# Side-chain swaps in a nanobody against human deoxyribonuclease-1

Target, human deoxyribonuclease-1: LKIAAFNIQTFGETKMSNATLVSYIVQILSRYDIALVQEVRDSHLTAVGKLLDNLNQDAPDTYHYVVSEPLGRNSYKERYLFVYRPDQVSAVDSYYYDDGCEPCGNDTFNREPAIVRFFSRFTEVREFAIVPLHAAPGDAVAEIDALYDVYLDVQEKWGLEDVMLMGDFNAGCSYVRPSQWSSIRLWTSPTFQWLIPDSADTTATPTHCAYDRIVVAGMLLRGAVVPDSALPFNFQAAYGLSDQLAQAISDHYPVEVMLK

Starting nanobody (VHH): QWQLVESGGGLVQAGGSLRLSCTASGFTIEVLRMGWYRQTAGNEREWVALISRGGSTDYADSVKGRFTISRDNAKNTVYLQMNSLKPEDTAVYYCTADMGSGAFTANEYWGQGTPVTVSS

This is the structural model for those sequences.
């Protein structure tokens, strides 16, 4: 079972009107049994619909989807989109994380996790949750730390220990400095295994940063990770693309992992 | 390649009974919420019954006490037992599967439907 998180920079109608970009995006996403797509700016789901039409162009129902409402404190909003192969996995349940006190001003997340519970008979873990995050860059430390509380909420709500937390955490370079890691419970707790190391380059730009991460918890899920399978997918090198074309697709690589 | 296939519909006298079946192929119902909807001519589809993954049931007021939803996960099948049928129950009956929550937009799993006619 192959799973990825992909920040597709400014995914919307404009990007999806370019047939060359559509072809590469479909080729990338077609590698995966579950793909989380972030930075989805699509108020009427037109671009999402076009993506699914192209993913399914050879056969109906090759891919299904789950998509959140637009999320964000301000007028700039994004959706979390999951595309998945229904013959490999089922989406079983979902909810939005609620920190419980909006009147108190304790709204930690700009884009609260839209959590999905998946089932697959083709993995040893069988059932696990995916907690997505596209962290606000200026609040990355606080938002990554708060994923610890999201994990506890998933356990309380679903009685489920097997949780994958993934996405563009902005977890490197200037947004999370070396001295700040000790204040991040998701990092310091032995409950969590970080599969994408600091040394990884998850950007399709000259910058060398490990912004995009995959973090796993739970005995069955951690044991199901195929060794050495968690890495960025450098689609520029894989497809022989120019810098200009690669960055037109996105300024991020997908981060991927395989489950046995 | 997934399917939901309904069966067991037909013509029945008022006061009679029918049992509808819905069998899934290409996916397992064990982990999903299952349900029945119905549609009369010229109207929108109306919810009838739901059964959770854990077996908890819920019914529309118009069918409470007369209809029973059940599931057999080993046969990948959901049932609707319809008793004390009324002419108002005349409709095409659709089987559904979905996630336990409606908070997100997602693909919906629908069968093709099985017609039920209740004569007076």
């Amino acid at each position: 079972l192959k799973i990825a998180a992909f920040n597709i920079q400014t995914f919307g109608e404009t990007k999806m009107s370019n047939a060359t970009l559509v072809s590469y995006i479909v080729q990338i996403l077609s590698r995966y049994d579950i793909a989380l797509v972030q930075e989805v700016r699509d108020s009427h789901l037109t671009a999402v619909g076009k993506l699914l039409d192209n993913l399914n162009q050879d056969a109906p129902d090759t891919y299904h989807y789950v998509v959140s409402e637009p999320l964000g404190r301000n007028s700039y909003k994004e959706r979390y989109l999951f595309v998945y192969r229904p013959d490999q996995v089922s989406a079983v349940d979902s909810y939005y994380y609620d920190d419980g006190c909006e009147p108190c001003g304790n709204d930690t997340f700009n884009r609260e996790p839209a959590i999905v519970r998946f089932f697959s008979r083709f993995t040893e873990v069988r059932e696990f949750a995916i907690v997505p995050l596209h962290a606000a860059p200026g609040d990355a430390v606080a938002e990554i730390d708060a994923l610890y509380d999201v994990y506890l909420d998933v356990q309380e709500k679903w009685g489920l220990e097997d949780v994958m937390l993934m996405g563009d955490f902005n977890a490197g370079c200037s947004y999370v400095r070396p001295s700040q890691w000790s204040s991040i419970r998701l990092w310091t707790s032995p409950t969590f295994q970080w599969l994408i190391p600091d040394s990884a380059d998850t950007t399709a730009t000259p910058t060398h940063c490990a912004y995009d991460r995959i973090v796993v918890a739970g005995m069955l899920l951690r044991g199901a990770v195929v060794p050495d399978s968690a890495l960025p997918f450098n689609f520029q090198a894989a497809y022989g693309l120019s810098d200009q074309l690669a960055q037109a697709i996105s300024d991020h690589y997908p981060v991927e992992v395989m489950l046995k | 390649q997934w399917q939901l296939v309904e069966s067991g519909g037909g013509l029945v006298q008022a006061g009679g009974s029918l049992r509808l079946s819905c069998t899934a192929s290409g996916f397992t119902i064990e982990v999903l919420r299952m349900g029945w909807y119905r549609q009369t001519a010229g109207n929108e589809r109306e919810w009838v019954a739901l059964i959770s993954r854990g077996g908890s049931t819920d019914y529309a007021d118009s069918v409470k006490g007369r209809f029973t939803i059940s599931r057999d996960n080993a046969k990948n099948t959901v049932y609707l037992q319809m008793n004390s049928l009324k002419p108002e129950d005349t409709a095409v009956y659709y089987c559904t599967a979905d996630m336990g929550s409606g908070a997100f937009t997602a693909n919906e799993y629908w069968g093709q439907g099985t017609p039920v006619t209740v004569s007076s």

Numbering is sequential along each chain and follows no antibody scheme. All structures here are computed predictions, and all outcomes come from evaluating their interfaces rather than from measurement.

The site consists mostly of beta strands, including target residues His64 to Val67 and Ser90 to Tyr96. The nanobody's CDR3 lies across them, making backbone-to-backbone hydrogen bonds with target Tyr65, Val67 and Val92. CDR1 rests against target Val92 and Phe119, while Arg53 of CDR2 forms a salt bridge with target Glu127.

## Phe104 to Tyr

In the starting design, Phe104 of CDR3 contacts a largely hydrophobic target patch that includes Val66, Tyr96, Ala114 and Val116. The swap adds a hydroxyl to its ring.

The design is predicted to bind more weakly, so Phe104 stays. The model cannot place the tyrosine reliably, though its extra length or polarity may suit the patch poorly.

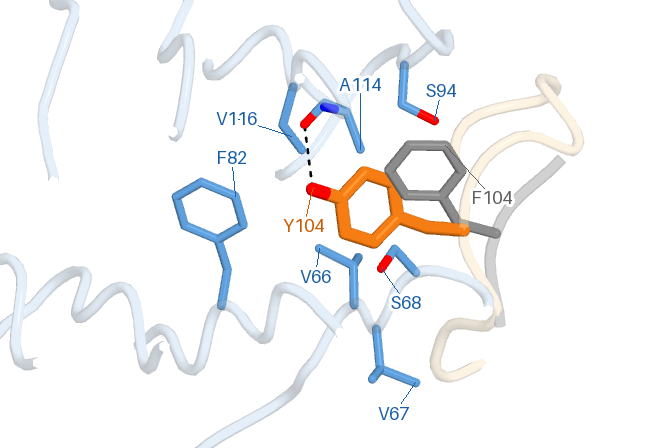
Binder Phe104 (gray) to Tyr (orange), with target residues in blue, including Val66, Ala114 and Val116. Dashes in these pictures mark polar contacts in a single prediction; the description keeps to bonds found in a majority of the models.

## Val31 to Leu and Ala106 to Ile

Val31 of CDR1 touches target Val92 and Phe119, and Ala106 of CDR3 touches target Val66. Both swaps add hydrophobic bulk.

By the model, this design is far less likely to bind, and neither swap is kept. Neither new side chain has a dependable position. Crowding is plausible, but either swap could be responsible.

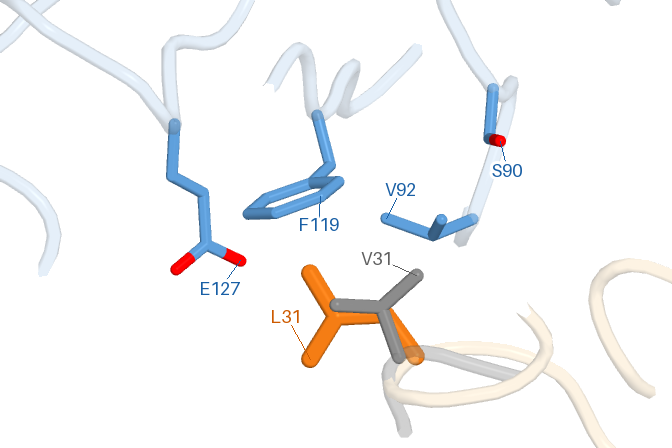
Binder Val31 to Leu, with target Val92 and Phe119.

## Phe104 to Met

This swap puts a flexible, nonpolar chain where the binder's ring meets the patch around target Val66 and Ala114.

The modelled interface improves, and this becomes the working design. Met104 keeps most of the ring's target contacts, giving up Val67 and Val116 and adding Ser68. Binder Ser101 also gains a hydrogen bond to target Asp93. Methionine probably adapts to this surface more easily than either aromatic ring.

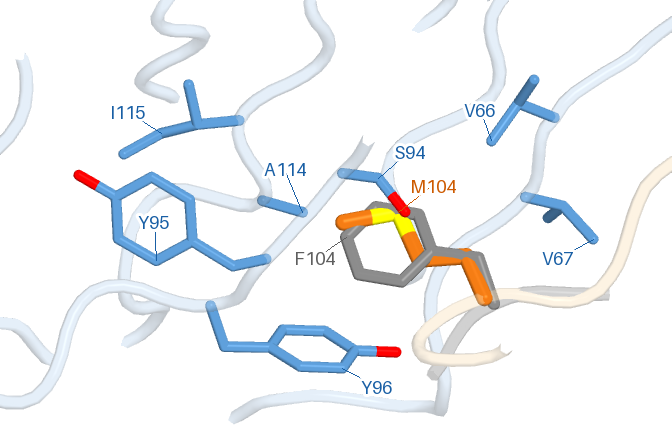
Binder Phe104 to Met, with target Val66, Tyr95, Tyr96 and Ala114.

## Thr28 to Val

Thr28 of CDR1 lies against target Phe119. Valine has nearly the same shape, with a methyl in place of the hydroxyl.

The design is predicted to bind more tightly, and Val28 joins Met104 in the working design. Its partner is still target Phe119, which suggests that a fully nonpolar side chain better suits that ring.

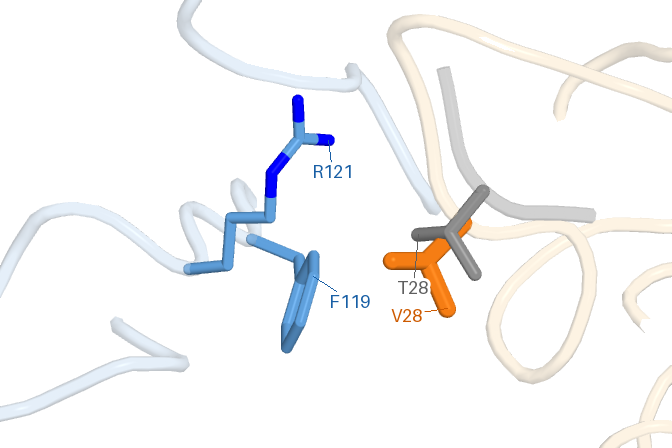
Binder Thr28 to Val, with target Phe119 and Arg121.

## Ser101 to Ile

Ser101 of CDR3 hydrogen-bonds with target Asp93 and the backbone of target Ser94. Isoleucine is larger and has no hydroxyl.

The result is a much poorer predicted binder, so Ser101 stays. Ile101 only grazes those residues, and the backbone bond between binder Gly100 and target Val92 disappears. New contacts elsewhere apparently cannot make up for the lost hydrogen bonds.

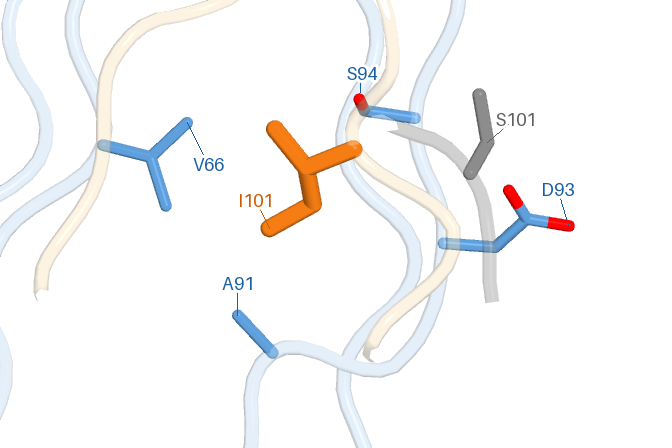
Binder Ser101 to Ile, with target Asp93 and Ser94.

## Met99 to Pro and Met104 to Lys

Met99 of CDR3 touches target Val66 and the stretch from Ala91 to Ser94, while binder Met104 covers the neighbouring patch. This design replaces both.

The modelled interface deteriorates sharply, and both methionines stay. The new residues cannot be placed with confidence. Proline may distort the loop and lysine may bury a charge, but their effects cannot be separated.

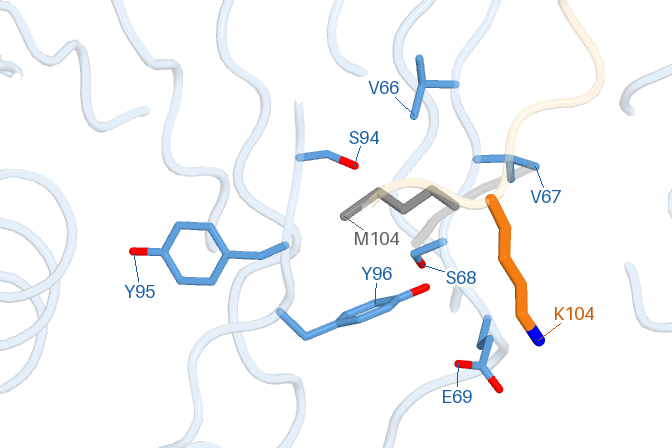
Binder Met104 to Lys, with target Val66, Ser68 and Tyr96.

## Met99 to Tyr

Here a broad, rigid ring replaces the binder methionine that lies against target Val66, Ala91 and Val92.

Predicted binding is much weaker, and the swap is dropped. No reliable arrangement emerges for Tyr99, so the contacts offer no explanation. The ring may not fit a space that accepts a slender chain.

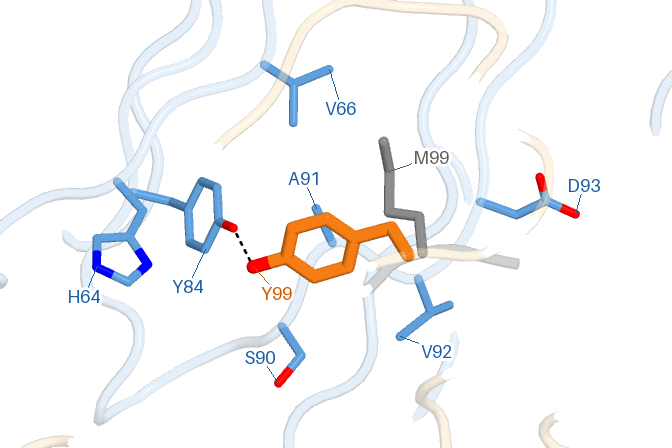
Binder Met99 to Tyr, with target Val66, Tyr84 and Ala91.

## Val31 to Ile and Met99 to Thr

Binder Val31, beside target Val92 and Phe119, grows by a carbon. Binder Met99, which reaches target Val66 and Ala91 to Ser94, becomes short and polar.

This design is far less likely to bind, by the model, and is set aside. Ile31 keeps valine's partners, but Thr99 retains only target Ala91. Binder Gly100 and Ser101 lose their hydrogen bonds to the target backbone. These losses point toward position 99, although a paired swap cannot establish that.

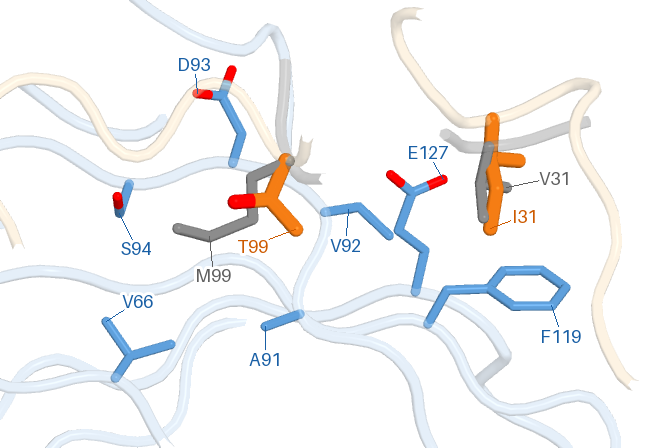
Binder Val31 to Ile and Met99 to Thr, with target Val66, Ala91, Val92 and Phe119.

## Met99 to Thr

Threonine now replaces the same binder methionine, next to target Val66 and Ala91, while binder Val31 is left alone.

The modelled interface deteriorates severely, so Met99 stays. Thr99 makes only glancing contact, and the same hydrogen bonds to target Val92 and Ser94 vanish. This swap is therefore enough for a large loss, perhaps because methionine's packing holds the adjoining loop against the strand.

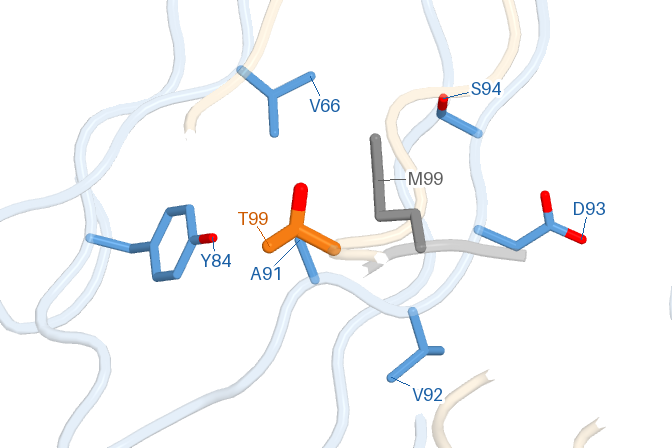
Binder Met99 to Thr, with target Tyr84, Ala91 and Val92.

## Val31 to Trp

The largest side chain replaces the compact binder valine that touches target Val92 and Phe119.

The design is a far poorer predicted binder and is not kept. Trp31 retains those partners and reaches target Glu127. In CDR3, Ala103 gains hydrogen bonds to target Ser94, but Gly100 and Ser101 lose theirs to the target backbone. The added bulk seems to shift how CDR3 sits.

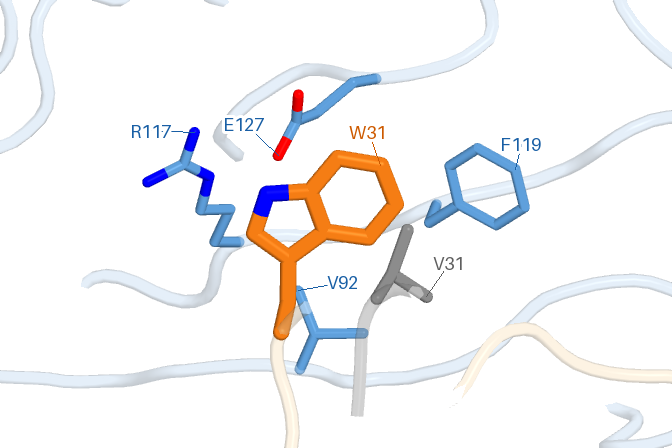
Binder Val31 to Trp, with target Val92, Phe119 and Glu127.

## Leu32 to Trp

Leu32 of CDR1 only brushes target Ser90, Ala91 and Val92. Tryptophan has a longer reach.

The design is predicted to bind much more weakly, so Leu32 stays. Trp32 settles against target Ser90 and Val92, and contacts are gained elsewhere with none lost. The contacts do not explain this outcome.

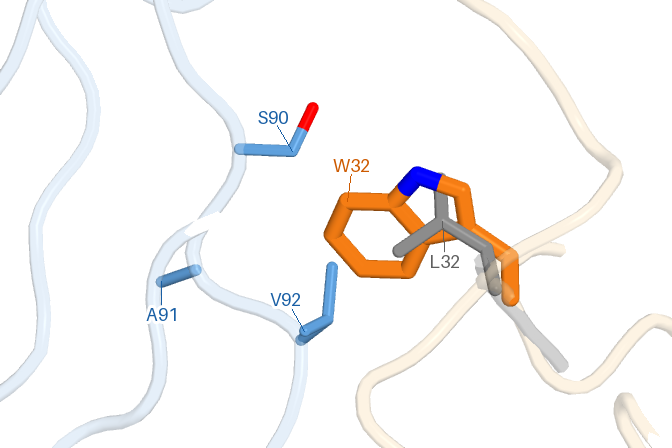
Binder Leu32 to Trp, with target Ser90, Ala91 and Val92.

## Met99 to Ser

This swap puts a very small polar residue where binder Met99 spans target Val66 and Ala91 to Ser94.

By the model, binding becomes far less likely, and the working design is unchanged. Ser99 hardly reaches the target, and binder Gly100 switches its backbone bond from target Val92 to Ser94. As with threonine, lost packing probably lets the loop slip.

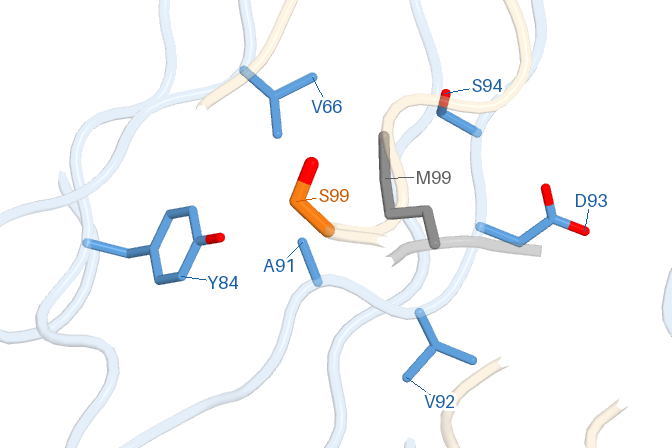
Binder Met99 to Ser, with target Val66, Ala91, Val92 and Ser94.

## Phe27 to Ile and Gly100 to Gln

Phe27 of CDR1 lightly touches target Pro86, Ser90 and Arg121. Binder Gly100 bonds to target Val92 through its backbone, and now acquires a side chain.

The pair gives a better predicted binder, and both swaps enter the working design. Ile27 remains at the margin, while Gln100 keeps the backbone bond and adds packing against target Asp93. That contact may help, but neither swap is tested alone.

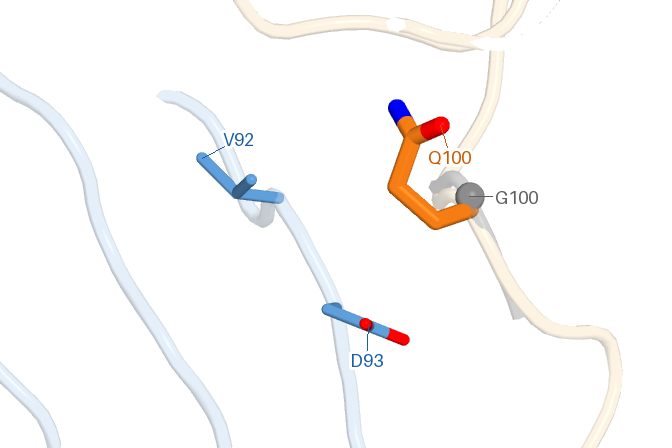
Binder Gly100 to Gln, with target Val92 and Asp93.

## Val28 to Tyr and Glu108 to Thr

Binder Val28 rests on target Phe119, whereas Glu108 of CDR3 has no lasting target contact. The swaps add a ring and remove a charge.

Predicted binding is about the same, and neither is carried forward. Tyr28 touches target Phe119 and Arg121, and Thr108 finds no steady partner. Both positions may be tolerant, or the effects may cancel.

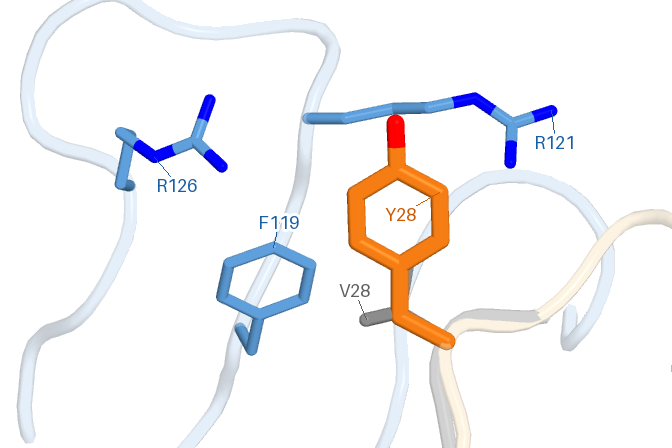
Binder Val28 to Tyr, with target Phe119 and Arg121.

## The final design

The best design overall: QWQLVESGGGLVQAGGSLRLSCTASGIVIEVLRMGWYRQTAGNEREWVALISRGGSTDYADSVKGRFTISRDNAKNTVYLQMNSLKPEDTAVYYCTADMQSGAMTANEYWGQGTPVTVSS

It carries Phe27 to Ile, Thr28 to Val, Gly100 to Gln and Phe104 to Met. It is a far better predicted binder than the start, and its interface is modelled with confidence.

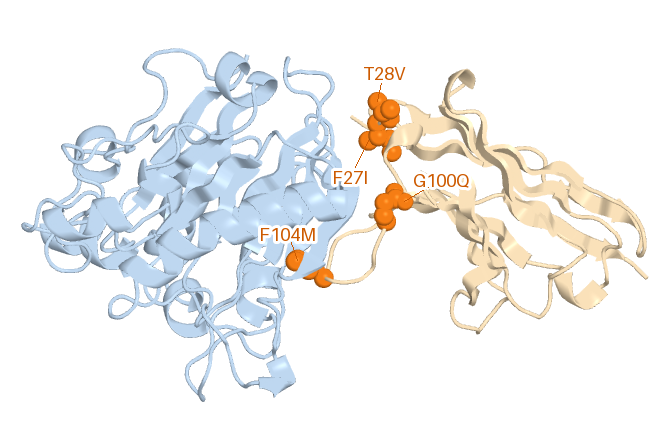
The final complex, with the target pale blue, the binder pale orange and side chains that differ from the start as orange spheres.

## What this target wants from a binder

The predictions favor a CDR3 that pairs with the target's strands, with binder positions 100, 105 and 107 bonding to the backbone of target Val92, Val67 and Tyr65, respectively. Every design seen to lose the Val92 bond fares much worse. At binder position 101, a small hydrogen-bonding serine is preferred to isoleucine.

Long, flexible, nonpolar side chains are favored for the central packing. Methionine does better than tyrosine, threonine or serine at binder position 99, and better than phenylalanine or tyrosine at 104. In CDR1, valines at 28 and 31 suit the surface around target Phe119.

The changes to avoid, by the model, are short polar residues or tyrosine at binder position 99, and tryptophan at 31 or 32, even though it adds contacts.